Researcher: The target is a DUF3052 domain-containing protein, with this sequence: MSATAGQAQGERSLAERLGLKPGQVVQEVGWDEDCDEELRQSIEELTGNELVDEDYDDVVDVVLLWFRDGDGDLFDVLSDAQTVLADGGQIWLLTPKAGRSGHVEPSDIGEDAATAGLSQTSSISAARDWSGTRLVAPRTRR

The starting binder is: NRRLERIMRILSGMGEGERRYFIYQLLMRRIRKLRRKLGRLYRRLERHAGSEKAEEIIEEIEELEEELEEVEEIIYERFFA

Modeller: All structures and binding outcomes here are computed predictions, not measurements.

Researcher: What does Arg47Glu, in the binder's second helix, do?

Modeller: This candidate is predicted to bind far worse. Arg47 forms salt bridges with the target's Asp32 and Glu33, whereas the glutamate version cannot be placed on the target with confidence. Putting a negative charge beside those acids probably turns attraction into repulsion. The starting binder remains the parent sequence, the one on which substitutions are made.

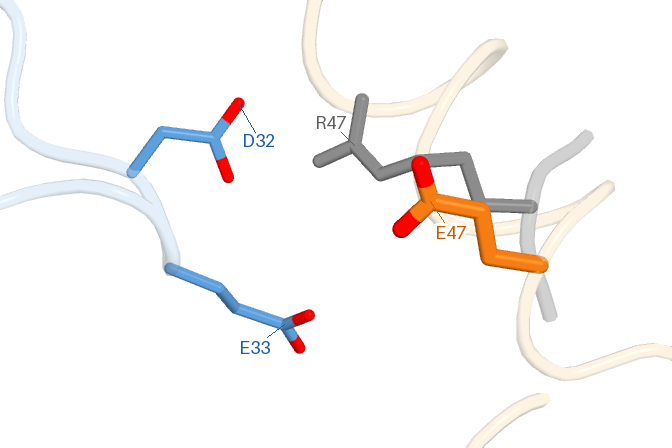
Arg47Glu is shown beside target Asp32 and Glu33, with the old side chain gray, the new one orange and target residues blue. Each close-up shows one of several predicted models, with close polar atoms joined by dashes; some don't hold up in repeat predictions, and the text doesn't count them.

Researcher: And Arg44Ile, a turn earlier in that helix?

Modeller: It is predicted to bind worse and is dropped. Arg44 lies against the target's Trp31 and Glu33, hydrogen bonds to the Trp31 backbone and forms a salt bridge with Asp32. Isoleucine only rests against Asp32. Binder Arg40 also loses its hydrogen bond to Trp31, and Asn1 its contact with target Asp58. A branched, nonpolar side chain may fit this acidic loop poorly.

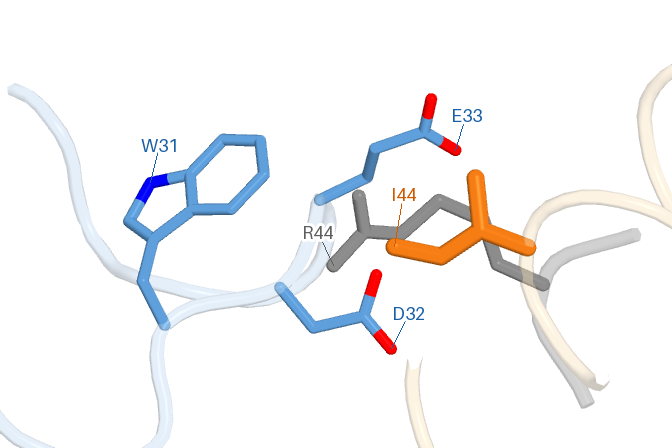
Arg44Ile is shown with target Trp31, Asp32 and Glu33.

Researcher: How does Arg47Tyr compare with the parent sequence?

Modeller: Predicted binding is worse, so arginine stays. The salt bridges to target Asp32 and Glu33 give way to a glancing contact with Glu33. Tyrosine is large and can hydrogen bond, but it is neutral. Together with the glutamate result, this suggests that positive charge matters here.

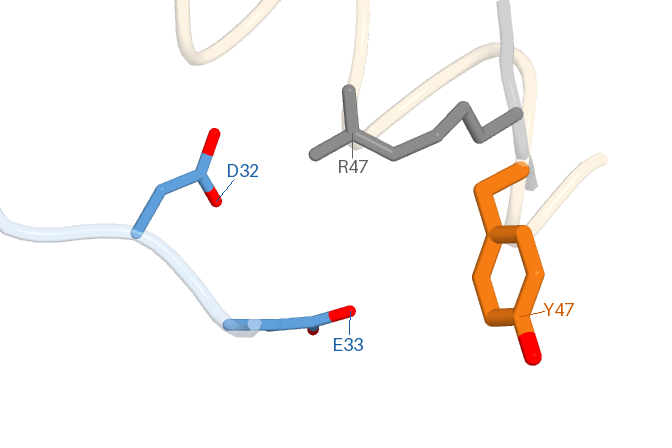
Arg47Tyr appears beside target Asp32 and Glu33.

Researcher: What about Arg36Ile, also in the second helix?

Modeller: That candidate is predicted to bind about as well as the parent sequence, and ties are not carried forward. Arg36 sits against target Val77 and pairs with Asp80, while isoleucine contacts Asp71 instead. Binder Lys37 also loses its salt bridge to target Asp55. These charge pairs appear dispensable in this setting.

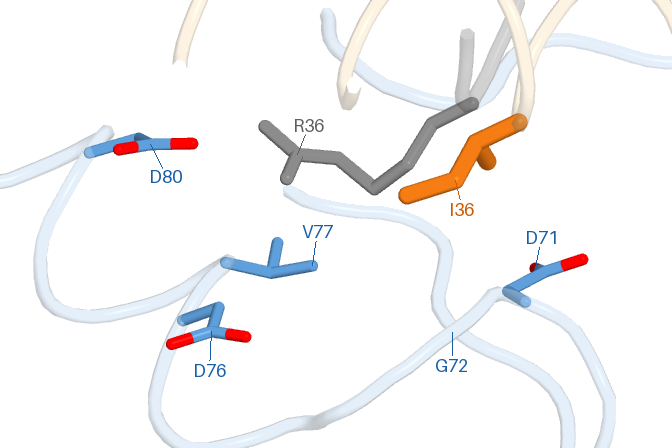
Arg36Ile is shown among target Asp71, Gly72, Asp76, Val77 and Asp80.

Researcher: What happens with Arg44Asp?

Modeller: It is expected to bind worse and is set aside. Arginine's contacts with the target's Trp31 to Glu33 loop are replaced by a negative charge close to Glu33, a plausible source of repulsion. Nearby binder arginines rearrange too. Arg36 leaves target Val77 and pairs with Glu54, Arg43 pairs with target Asp32, and Arg40 leans on Trp31 while losing its backbone hydrogen bond there and its contact with target Gly30. The new salt bridges apparently do not compensate.

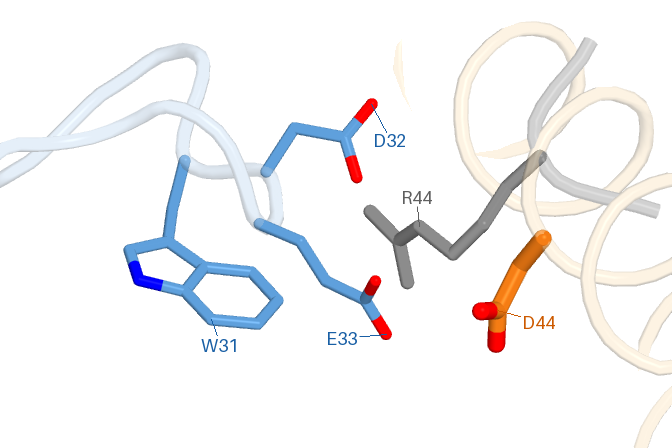
Arg44Asp appears with target Trp31, Asp32 and Glu33.

Researcher: And Arg44Thr?

Modeller: Binding is predicted to be far worse, and the parent sequence stands. No reliable bound arrangement emerges to compare with arginine's hold on target Trp31, Asp32 and Glu33. Threonine branches close to the backbone, which helices tend to disfavor, but the contacts cannot establish why the drop is so large.

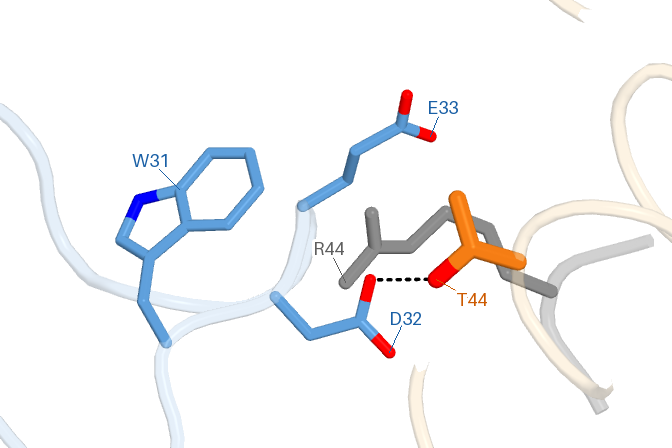
Arg44Thr is shown near target Trp31, Asp32 and Glu33.

Researcher: Back at binder position 36, what does Arg36Ser give?

Modeller: Predicted binding is essentially unchanged, so it is not kept. Serine gives up arginine's contacts with target Val77 and Asp80 and only grazes Asp71, while binder Asn1 loses touch with target Asp58. Since a small polar residue and a nonpolar one are both tolerated, this position seems undemanding.

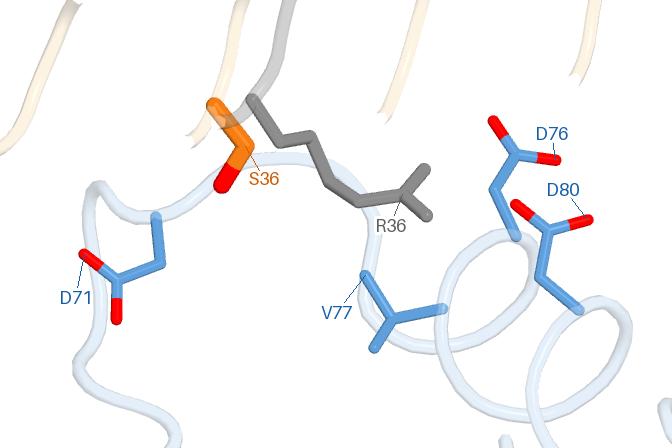
Arg36Ser appears with target Asp71, Asp76, Val77 and Asp80.

Researcher: How about Arg2Met, at the start of the binder's first helix?

Modeller: It is predicted to bind much like the parent sequence, which stays. Arg2 contacts target Val59 and makes a backbone hydrogen bond with Asp58. Methionine keeps the Val59 contact without that bond, and binder Asn1 comes away from Asp58. Its long nonpolar side chain plausibly stands in for arginine's hydrocarbon stem against the valine.

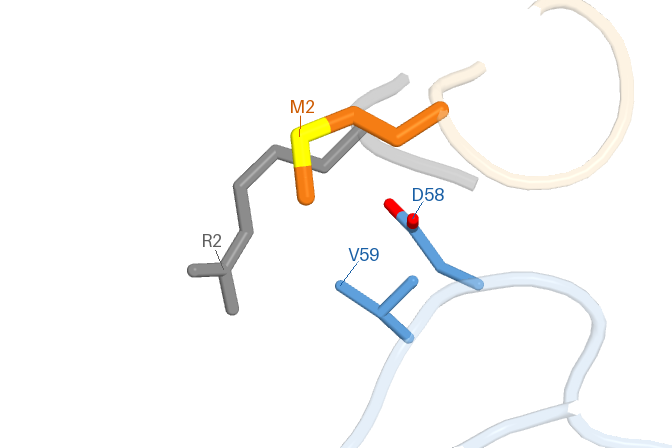
Arg2Met is shown beside target Asp58 and Val59.

Researcher: What does removing a side chain with Arg44Gly do?

Modeller: Modelled binding stays about the same, and the substitution is not adopted. Glycine keeps none of arginine's contacts with target Trp31, Asp32 and Glu33, and binder Lys37 loses its salt bridge to target Asp55. So losing arginine's contacts cannot alone explain the other results at position 44. Those side chains may bring penalties of their own, though the contacts do not show why glycine escapes.

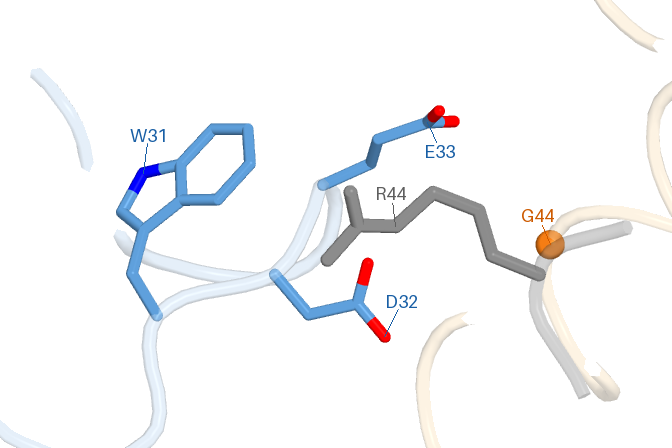
Arg44Gly is shown with target Trp31, Asp32 and Glu33.

Researcher: And Arg6Phe, in the first helix?

Modeller: There is no clear change in predicted binding, so Arg6 stays. It hydrogen bonds to the backbone of target Leu85, whereas phenylalanine has no side-chain donor and finds no lasting contact. That bond seems to contribute little by itself.

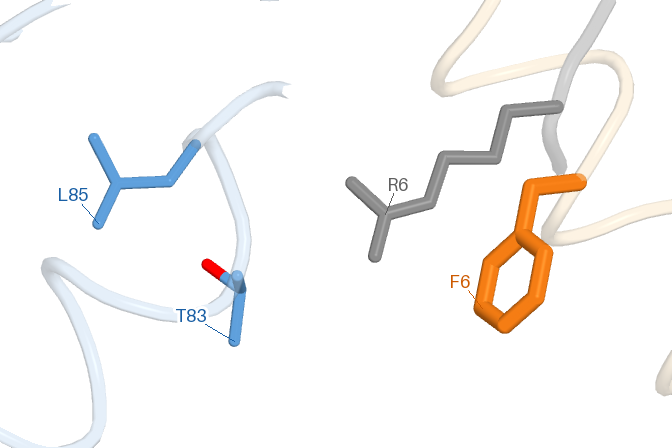
Arg6Phe appears near target Thr83 and Leu85.

Researcher: What about the same exchange in the second helix, Arg30Phe?

Modeller: This candidate is also predicted to bind about equally and is left behind. The salt bridge from Arg30 to target Asp55 disappears, and the ring finds no stable partner on the target. That charge pair looks optional as well.

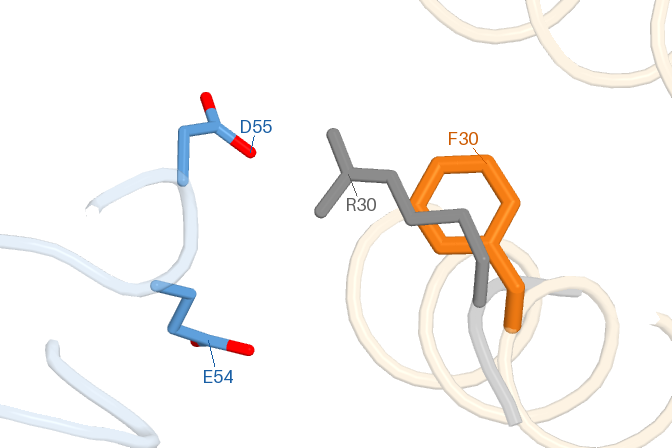
Arg30Phe is shown beside target Glu54 and Asp55.

Researcher: How does Leu11Met, in the first helix, fare?

Modeller: It is predicted to bind better and becomes the parent sequence. Neither leucine nor methionine touches the target consistently, so direct contacts do not explain the gain. The more flexible methionine might alter how the binder's helices settle together, but that is conjecture.

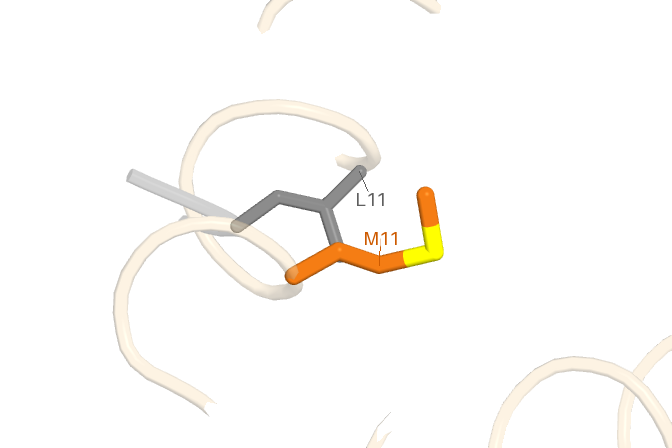
Leu11Met is shown with no target residue close enough to draw.

Researcher: On that background, what does Arg43Pro do in the second helix?

Modeller: Predicted binding holds about level, and proline is not carried forward. The salt bridge to target Asp71 goes, with no contact in its place. Elsewhere, binder Arg2 and Lys33 gain salt bridges to target Asp58 and Asp55 respectively, and the hydrogen bond to the target's Trp31 backbone passes from binder Arg40 to Arg44. Proline usually strains a helix, so these shifts may offset a cost.

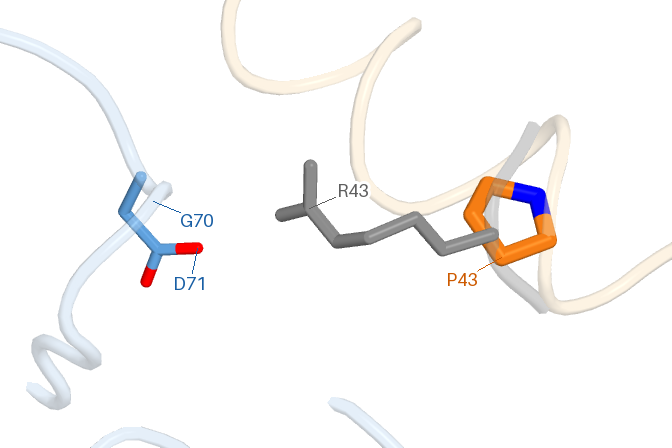
Arg43Pro appears beside target Gly70 and Asp71.

Researcher: And Arg3Lys, near the binder's amino terminus?

Modeller: It is expected to bind similarly, leaving the parent sequence in place. Lysine still lies against target Asp57 and Asp58, but lacks arginine's Val84 contact and backbone hydrogen bond with Asp58. Binder Arg2 gains a salt bridge to Asp58. A long, positive side chain may be enough beside this acidic loop.

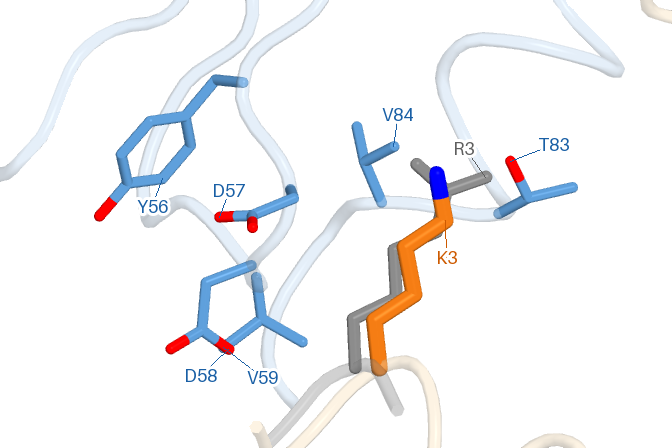
Arg3Lys is shown among target Tyr56, Asp57, Asp58, Val59, Thr83 and Val84.

Researcher: What is the outcome for Arg44Ser?

Modeller: Far worse binding is predicted, and it is discarded. In this parent sequence, Arg44 rests on target Trp31 and Glu33 and pairs with Asp32, while serine merely brushes Glu33. Short reach cannot be the whole reason, since glycine is tolerated, albeit before Leu11Met. The contacts leave that difference unexplained.

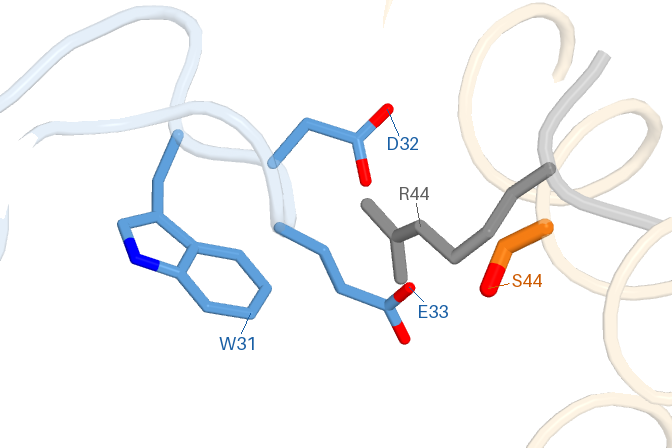
Arg44Ser appears near target Trp31, Asp32 and Glu33.

Researcher: How about Lys37Pro, within the second helix?

Modeller: This candidate is predicted to bind far worse, so lysine stays. Lys37 lies against target Glu54, whereas proline makes no persistent contact, and binder Glu67 ends up near the like-charged target Asp55. Proline lacks the backbone amide hydrogen a helix uses, so it may distort this stretch and misalign its neighbors, even though position 43 accepts it.

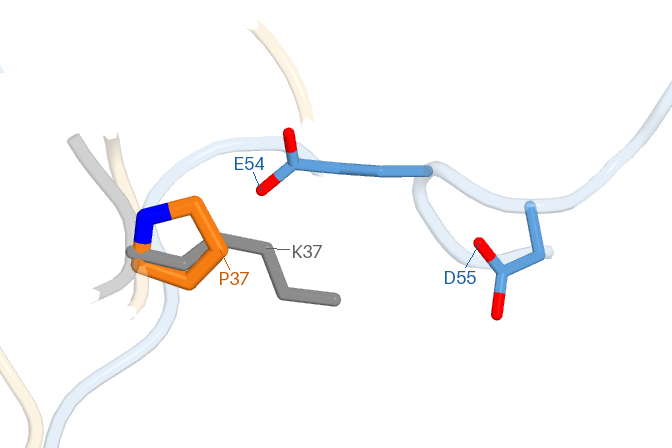
Lys37Pro is shown with target Glu54 and Asp55.

Researcher: And Lys33Arg, one turn earlier?

Modeller: Computed binding is about the same, and the substitution is not retained. Here Lys33 only skims target Glu54 and Asp80, and arginine only skims Asp80. Binder Arg2 gains a salt bridge to target Asp58 while Arg30 loses its own to target Asp55. Keeping the charge at such a lightly engaged position seems to change little.

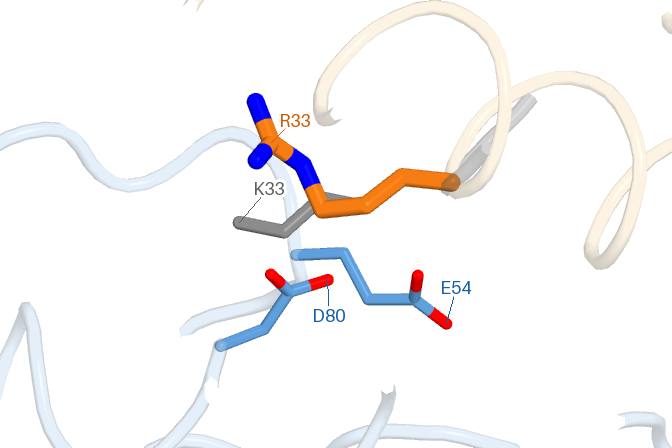
Lys33Arg appears with target Glu54 and Asp80.

Researcher: What does Arg29Ile, in the same helix, do?

Modeller: It is predicted to bind better and joins Leu11Met in the parent sequence. Arg29 both presses against and forms a salt bridge with Asp80, on a target helix. Isoleucine keeps the close contact without the charge pair. Binder Arg32 and Arg36 also pair with Asp80, so removing a neighboring positive charge might ease crowding, but the contacts alone do not explain the gain.

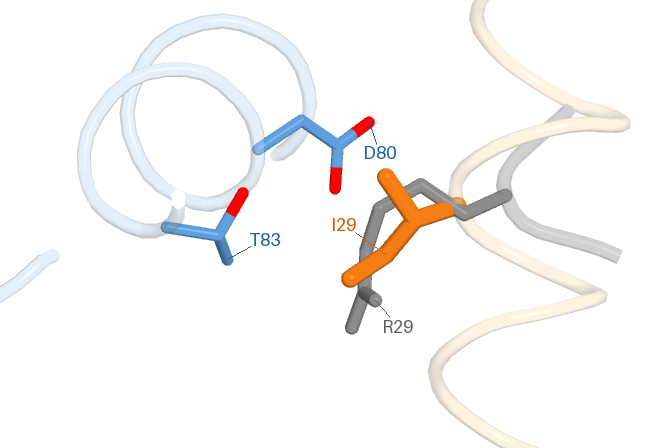
Arg29Ile is shown beside target Asp80 and Thr83.

Researcher: What about Ile10Lys, in the first helix?

Modeller: Predicted binding is much the same, and it is not kept. Neither side chain holds a contact with the target, although binder Arg6 now reaches target Val59. Extra positive charge apparently offers little at a position with no acidic partner on the target.

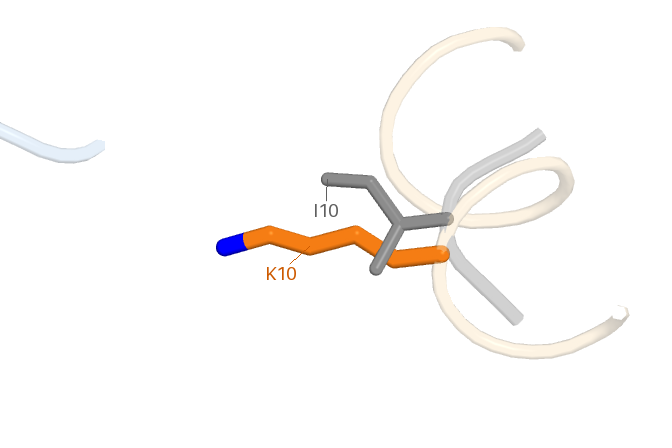
Ile10Lys is shown with no target residue near enough to draw.

Researcher: Which design is best overall?

Modeller: Leu11Met+Arg29Ile is predicted to bind far better than the starting binder, with a confidently modelled interface. Its sequence is: NRRLERIMRIMSGMGEGERRYFIYQLLMIRIRKLRRKLGRLYRRLERHAGSEKAEEIIEEIEELEEELEEVEEIIYERFFA

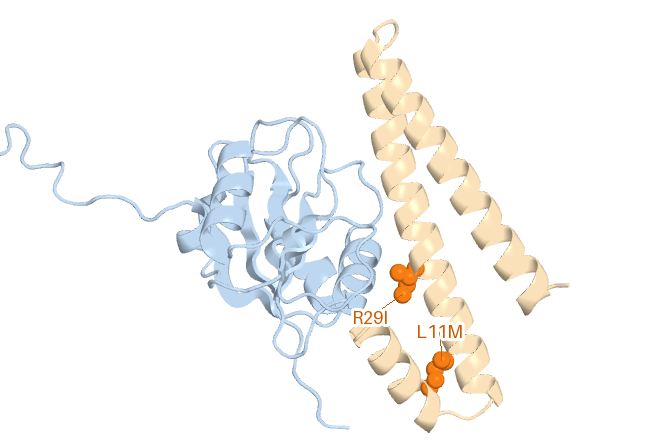
The final complex has the target in pale blue, the binder in pale orange and the Leu11Met+Arg29Ile side chains as orange spheres.

Researcher: What does this target want from a binder?

Modeller: The predictions favor long, positive side chains facing its acidic loops. The clearest case is binder Arg47 against target Asp32 and Glu33. Arginine is also the safest choice at position 44, where only glycine matches it among the replacements tried. Binder Arg40, Arg32 and His48 engage target Glu54, Asp80 and Glu33 respectively, though no substitution tests them. At binder positions 2 and 3, long side chains lie along target Asp57 to Val59, and charge appears optional at position 2.

Not every polar contact is needed, as binder arginines 6, 30, 36 and 43 can each be replaced with little predicted effect. The gains come from nonpolar residues: isoleucine at 29, against target Asp80, and methionine at 11, out of direct contact. The predictions argue against acidic residues at binder positions 44 and 47, tyrosine at 47, isoleucine, threonine or serine at 44, and proline at 37.